# Designing a nanobody against a Marinobacterium carrier domain-containing protein

Target, the carrier domain-containing protein: MNETAKNSEQILAILKRELGNIAPEADLDALEPSLDVREELDIDSFDFVRYIAAVCETLETDVPEQDYIEFSTLERAQRYLLR

Starting nanobody, numbered sequentially along the chain: QVQLVESGGGLVQAGGSLRLSCAASGRTDGILAMGWFRQAQGKEREFVATILWSSGITYYTNSVKGRFTISRDDATNTVYLQMNSLKPEDTAIYYCAAVILRPRGGGTTSYTELYWGQGTQVTVSS

Predicted complex (target, then binder):
Amino acid sequence: MNETAKNSEQILAILKRELGNIAPEADLDALEPSLDVREELDIDSFDFVRYIAAVCETLETDVPEQDYIEFSTLERAQRYLLR
Amino acid sequence: QVQLVESGGGLVQAGGSLRLSCAASGRTDGILAMGWFRQAQGKEREFVATILWSSGITYYTNSVKGRFTISRDDATNTVYLQMNSLKPEDTAIYYCAAVILRPRGGGTTSYTELYWGQGTQVTVSS
């Protein structure tokens, strides 16, 4: 486990990178952290699942499927992953 | 490495029902999710439904909620789409999709692969 990947700045950077891989036309610097990523980036729930899987790969962590809702915004996902 | 084969499409009158199937074969260990997309002539492909493989949690696009049901049989690596109360607007080619987790060499992390089926035509006549 890379402990530095869990600090707040690094987690946010990873979330944005993985969203960009799923939605390559998205302006991730303009995405407000409190807004729903699926609505703001016009991504479907299948892409949402792929995004979460990629984040889990990068962070070498598991997220139970019932917790996927925590990834609806960047700030919720960030807070979830810091716990 | 993975083949997705859809079946069950066809011609049906409005108000009717169809059940689509999609069987995954090949290197199918690690399925994370399977789902359905559709593409009407002259339109972009759109998401219809997905099911998370481990939990059975489902998601649907709004236009099909209450009419379509996605389900799975994990013993046969098959996903289904039960389509009821069909409308002419549901006419499209329906594609199966799968997200599969793969182990990386060396056993440290995994990666995802995305597979698509060839599509099956659904035509709803008025």
């Amino acid at each position: 486990m890379n402990e530095t990947a869990k600090n707040s700045e690094q987690i946010l950077a990873i979330l944005k990178r993985e969203l960009g891989n799923i939605a390559p036309e998205a302006d991730l610097d303009a995405l407000e952290p409190s807004l729903d990523v699926r609505e703001e980036l016009d991504i479907d729930s299948f892409d949402f699942v792929r995004y979460i899987a990629a984040v889990c790969e990068t962070l070498e962590t598991d997220v139970p499927e019932q917790d996927y809702i925590e990834f609806s915004t960047l700030e919720r996902a960030q807070r979830y992953l810091l716990r | 490495q993975v083949q997705l084969v859809e079946s069950g499409g066809g011609l049906v009158q409005a108000g009717g029902s169809l059940r689509l199937s999609c069987a995954a074969s090949g290197r199918t260990d690690g399925i994370l999710a399977m789902g359905w997309f559709r593409q009407a002539q002259g339109k972009e492909r759109e998401f219809v439904a997905t099911i998370l493989w481990s939990s059975g949690i489902t998601y649907y696009t709004n236009s099909v909620k209450g009419r379509f049901t996605i389900s799975r049989d994990d013993a046969t690596n098959t996903v289904y789409l039960q389509m009821n109360s069909l409308k002419p607007e549901d006419t499209a080619i329906y594609y199966c999709a799968a997200v599969i987790l793969r182990p990386r060499g060396g056993g440290t992390t995994s990666y995802t692969e995305l597979y698509w089926g060839q599509g099956t035509q659904v035509t709803v006549s008025s």

All structures and binding effects here are a model's predictions, not measurements.

## 1. V99Y/S110T/Y111R

Q: In the nanobody's CDR3, V99 rests against target F46 and R50, while S110 and Y111 graze target E57. Does V99Y/S110T/Y111R sacrifice predicted binding strength?

A: Yes, predicted strength is sacrificed, so the starting design remains the baseline. All three keep the same partners. Tyrosine may be too bulky at 99, but the substitutions cannot be judged separately.

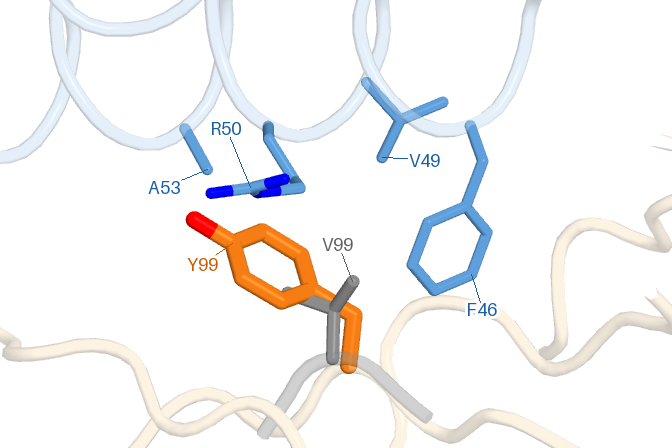
V99Y near target F46, V49, R50 and A53, with the old side chain gray, the new one orange and target residues blue. Throughout, dashed lines are the polar contacts of just the one model drawn; the text counts only contacts that most of the models share.

## 2. T112S

Q: CDR3's T112 lightly touches target A53 and E57. Does the T112S variant lose predicted affinity?

A: No, it gains predicted affinity and becomes the baseline. Serine makes the same light contacts, so they do not explain the gain. Shedding a methyl group may ease the fit against the target helix.

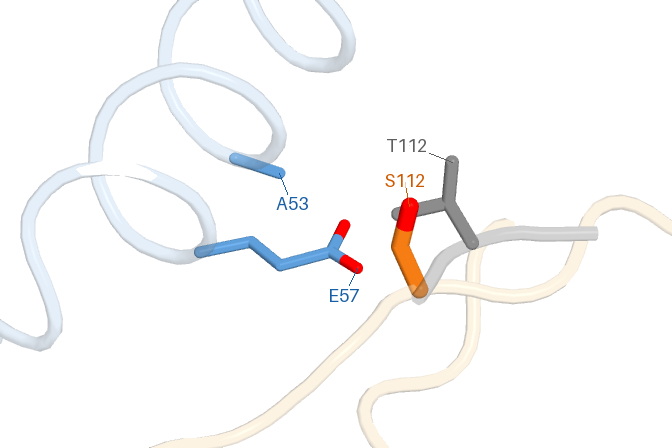
T112S beside target A53 and E57.

## 3. S110E

Q: Nanobody S110 only skims target E57. Is S110E a gain or a loss for predicted binding, in your view?

A: Seemingly neither, and the baseline stands. Glutamate also skims E57, probably too loosely for their like charges to matter.

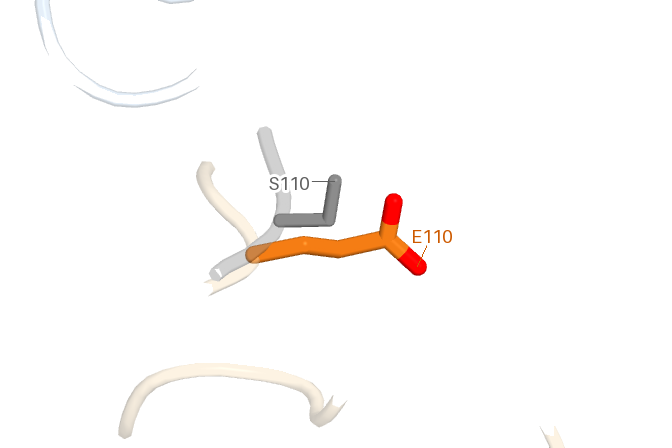
S110E, with no target residue close enough to draw.

## 4. L52I/S110N/S112P

Q: CDR2's L52 lies against target V49, E65 and Y68. Nanobody S110 and S112 graze target E57, and S112 also A53. Does L52I/S110N/S112P sacrifice modelled binding strength?

A: Yes, a great deal, and the baseline stays. I52 loses Y68, while P112 presses on target A53 and A54. Nanobody S55 loses its backbone hydrogen bond to E65, and R104 its salt bridge to E57. Isoleucine's branching or proline's rigidity may be displacing the loops.

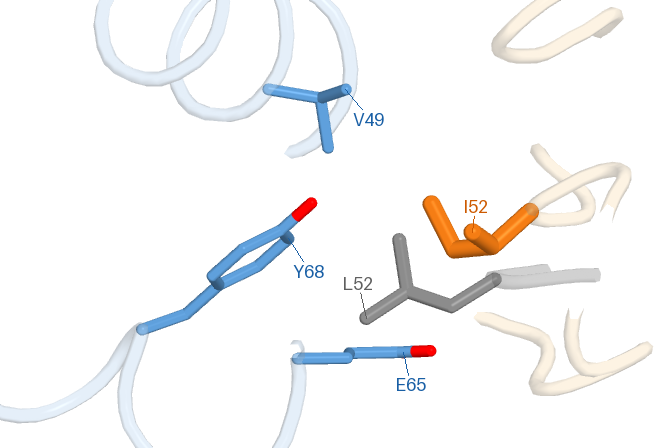
L52I with target V49, E65 and Y68.

## 5. S54Q/I57N/V99I

Q: In CDR2, S54 makes a backbone hydrogen bond to target E65, which I57 grazes. CDR3's V99 contacts target F46 and R50. Does the S54Q/I57N/V99I variant lose predicted affinity?

A: No, predicted affinity rises, and all three carry forward. Q54 keeps the bond and also leans on E65, while N57 stays marginal. I99 adds target V49, although nanobody L52 lets go of V49 and Y68. Isoleucine's extra carbon plausibly fills this hydrophobic patch better, but the credit may be shared.

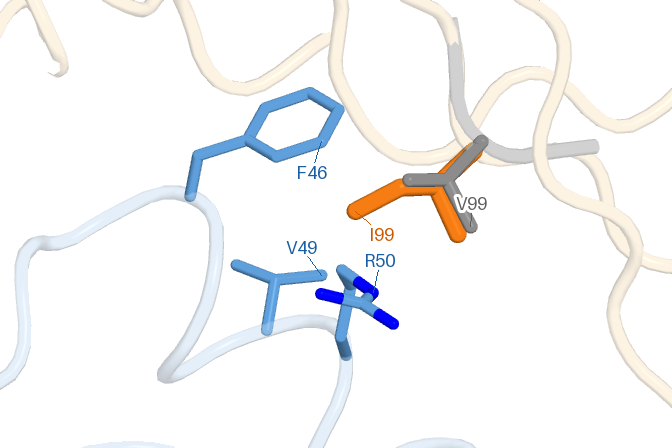
V99I against target F46, V49 and R50.

## 6. S110T

Q: Nanobody S110 now brushes target E57 and D62. Would you call S110T a gain or a loss for predicted binding?

A: Seemingly a wash, so the baseline keeps serine. Threonine brushes only E57, and nanobody Q54 loses its contacts with E65 at no evident cost. Position 110 appears peripheral.

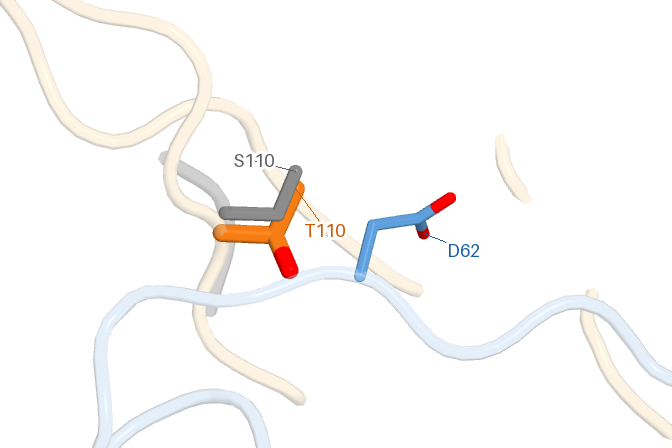
S110T near target D62.

## 7. T109Y

Q: CDR3's T109 sits against target E60. Does T109Y sacrifice expected binding strength?

A: No, expected strength is preserved, and the baseline is unchanged. Tyrosine leaves E60 and just reaches target D62, suggesting that the E60 contact contributes little.

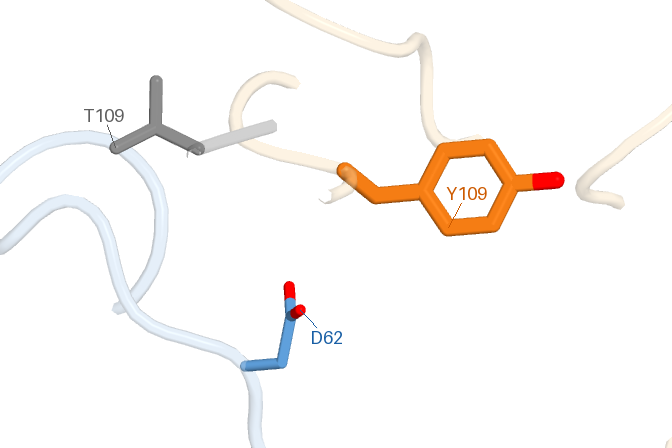
T109Y near target D62, with the old binder laid onto the new pose.

## 8. G35I/L52Y/Y59D

Q: CDR1's G35 grazes target F46, while in CDR2, L52 contacts target E65 and Y59 contacts S45. Does the G35I/L52Y/Y59D variant lose predicted affinity?

A: Yes, much predicted affinity is lost, and the baseline holds. Yet I35 meets F46, Y52 spans target V49, E65 and Y68, and D59 hydrogen-bonds to S45. Nanobody T50 and A97 both lose F46, so isoleucine may crowd the space that ring occupies. Aspartate may also suit this acidic target poorly.

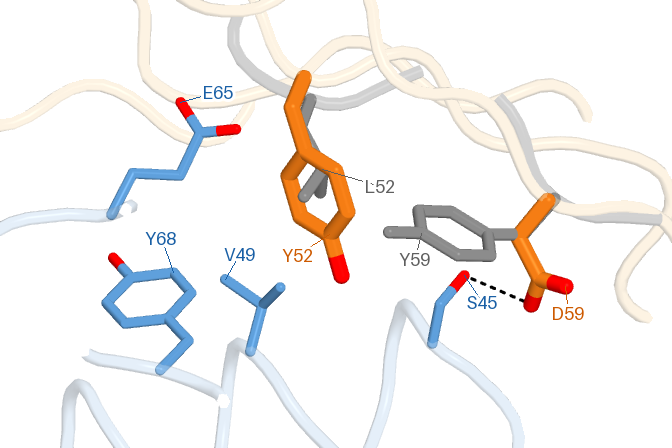
L52Y and Y59D with target S45, V49, E65 and Y68.

## 9. A98I

Q: CDR3's A98 has only a glancing contact with target F46. Is A98I a gain or a loss for modelled binding?

A: Seemingly neither, so alanine stays. Isoleucine touches F46 just as faintly, perhaps because this side chain points away from the ring.

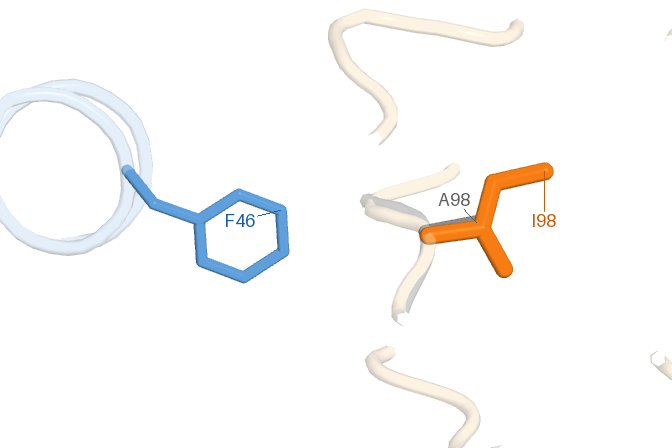
A98I near target F46.

## 10. R104H/S110N/S112A

Q: CDR3's R104 forms a salt bridge with target E57. Nanobody S110 skims target E57 and D62, and S112 skims A53 and E57. Does R104H/S110N/S112A sacrifice predicted binding strength?

A: No, predicted strength is preserved, and the baseline stands. H104 gives up the salt bridge, N110 hydrogen-bonds to D62, and A112 stays small and lightly engaged. Either the bridge matters little or the other changes offset its loss.

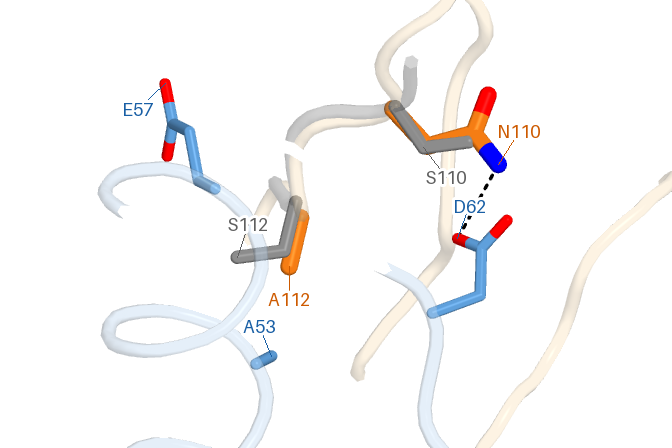
S110N and S112A with target A53, E57 and D62.

## 11. A33S/I99G/Y111F

Q: CDR1's A33 contacts target F46. In CDR3, I99 covers target F46, V49 and R50, and Y111 lies against E57. Does the A33S/I99G/Y111F variant lose computed affinity?

A: Yes, computed affinity falls steeply, and the baseline is kept. The model cannot place this variant reliably, so its contacts are unknown. Removing the side chain at 99 likely leaves a hydrophobic gap, though the other substitutions may contribute.

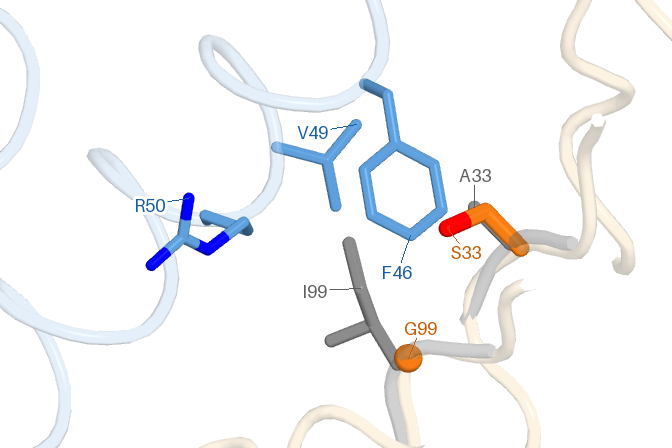
I99G and A33S with target F46, V49 and R50, the variant laid onto the earlier design's pose.

## 12. S55R

Q: CDR2's S55 hydrogen-bonds to target E65 through both backbone and side chain. Is S55R a gain or a loss for predicted binding, in your view?

A: Seemingly a wash, so serine stays. Arginine keeps the backbone bond and lies along target E65 and Q66 without forming a salt bridge. That packing may compensate for the lost hydroxyl bond.

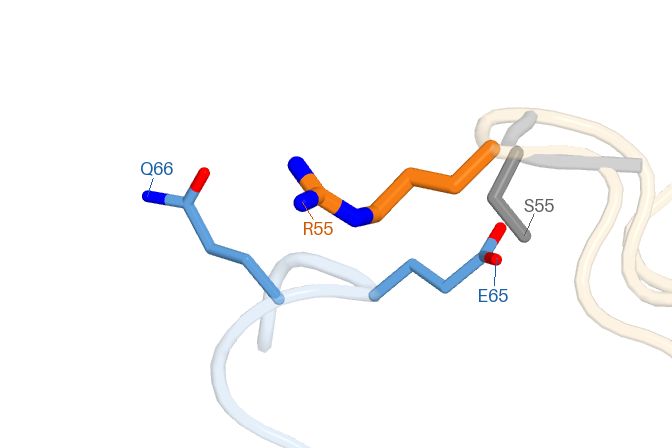
S55R beside target E65 and Q66.

## 13. L32S/T50D/L114F

Q: CDR1's L32 contacts target V49, CDR2's T50 contacts S45 and F46, and CDR3's L114 contacts F46 and R50. Does L32S/T50D/L114F sacrifice modelled binding strength?

A: Yes, heavily, and the baseline remains. D50 hydrogen-bonds to S45 but brings its negative charge close to target D44. S32 only grazes V49, F114 loses R50, and framework F47 slips off F46. Repulsion and poorer hydrophobic packing probably outweigh the new bonds.

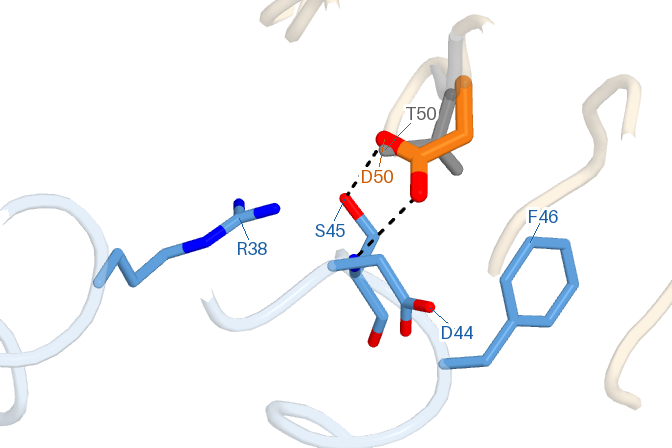
T50D among target R38, D44, S45 and F46, with the old binder laid onto the new pose.

## 14. I99S

Q: Nanobody I99 spans target F46, V49 and R50. Does the I99S variant lose predicted affinity?

A: Yes, the predicted loss is large, and isoleucine stays. Serine reaches only F46. This lone substitution shows that position 99 matters, presumably because a small polar side chain cannot cover the ring, the valine and the arginine's hydrocarbon stem.

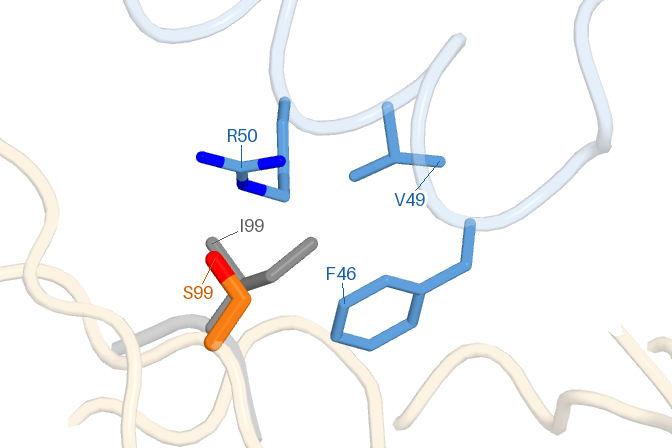
I99S with target F46, V49 and R50.

## 15. L52V/I99W/S110A

Q: Nanobody L52 contacts target E65, I99 contacts F46, V49 and R50, and S110 brushes E57 and D62. Would you call L52V/I99W/S110A a gain or a loss for predicted binding?

A: Seemingly a large loss, leaving the baseline in place. No trustworthy binding arrangement emerges. Tryptophan may overfill the space at 99, as tyrosine may have, but shortening residue 52 could also hurt.

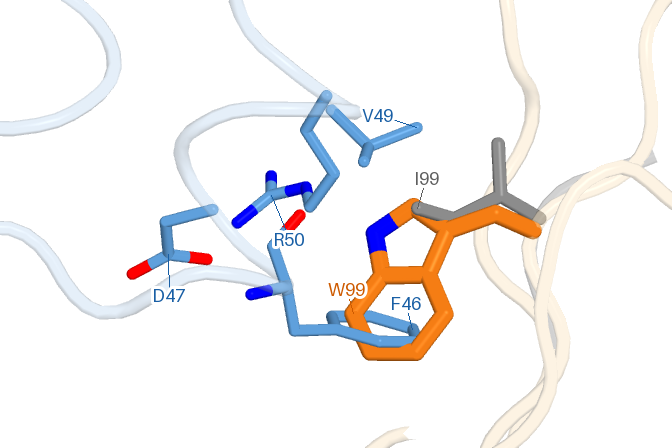
I99W with target F46, D47, V49 and R50, the variant laid onto the earlier design's pose.

## 16. Q54K/S110T/E113Y

Q: Nanobody Q54 rests on target E65 and bonds to it through the backbone. S110 skims target E57 and D62, and CDR3's E113 has no steady partner. Does Q54K/S110T/E113Y sacrifice predicted binding strength?

A: No, predicted strength improves, making this the baseline. K54 keeps the backbone bond, T110 skims E57, and Y113 remains unpartnered. Nanobody T50 gains hydrogen bonds to target S45 and the F46 backbone, and A33 meets V49. S110T alone made little difference earlier, so adding a lysine and removing a glutamate may be what suits this acidic target.

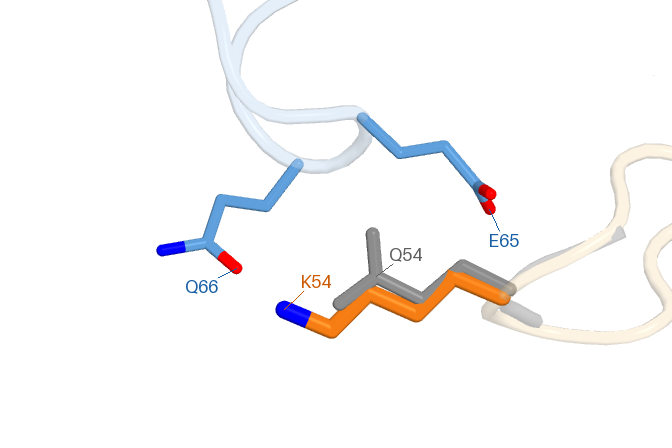
Q54K near target E65 and Q66.

## 17. L52P/S112R/L114M

Q: Nanobody L52 contacts target E65, S112 now hydrogen-bonds to E57, and L114 lies against F46 and R50. Does the L52P/S112R/L114M variant lose expected affinity?

A: Yes, expected affinity drops sharply, and the baseline stays. The model finds no convincing placement. Proline may distort CDR2, or arginine may be too large beside the target helix.

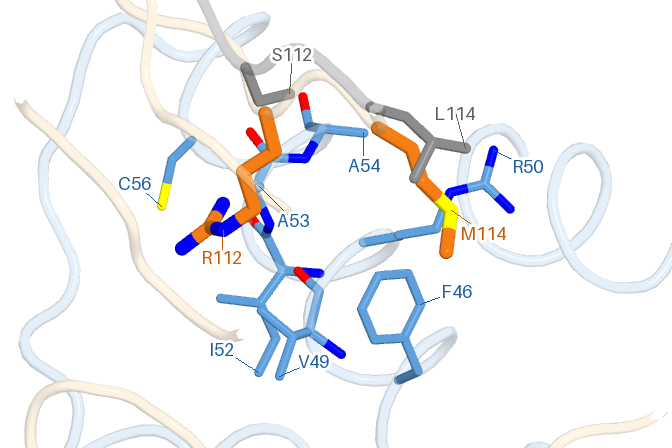
S112R and L114M near target F46, V49, R50, A53 and A54, the variant laid onto the earlier design's pose.

## What the predictions favor

Design 16 is the best overall, with a confidently modelled interface and far better predicted binding than the start. It carries S54K/I57N/V99I/S110T/T112S/E113Y.

Final sequence: QVQLVESGGGLVQAGGSLRLSCAASGRTDGILAMGWFRQAQGKEREFVATILWKSGNTYYTNSVKGRFTISRDDATNTVYLQMNSLKPEDTAIYYCAAIILRPRGGGTTTYSYLYWGQGTQVTVSS

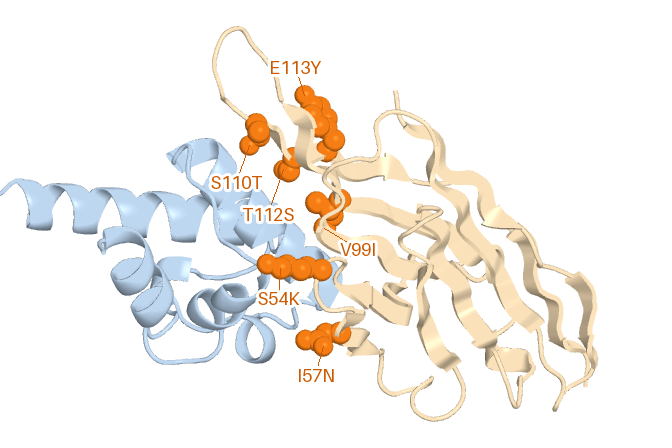
The final complex, with the target pale blue, the nanobody pale orange and side chains that differ from the start as orange spheres.

The predictions favor a snug hydrophobic enclosure for target F46, built from nanobody F37, F47, T50, A97, I99 and L114, with L32 and A33 covering target V49. The clearest requirement is at nanobody position 99, where a medium, branched hydrophobic side chain fares best.

Around that core, they favor uncharged hydrogen-bonding partners: T50 for target S45, a small serine at 112 for E57, and the backbone at 54 and 55 for E65. Nanobody positions 98, 109 and 110 tolerate the changes tried, and a less negative overall charge may help.

They disfavor a small polar residue at 99. On evidence from combined substitutions only, also avoid glycine or aromatic rings at 99, bulk at 35, an acid near target D44, proline or arginine at 112, and replacing nanobody L52.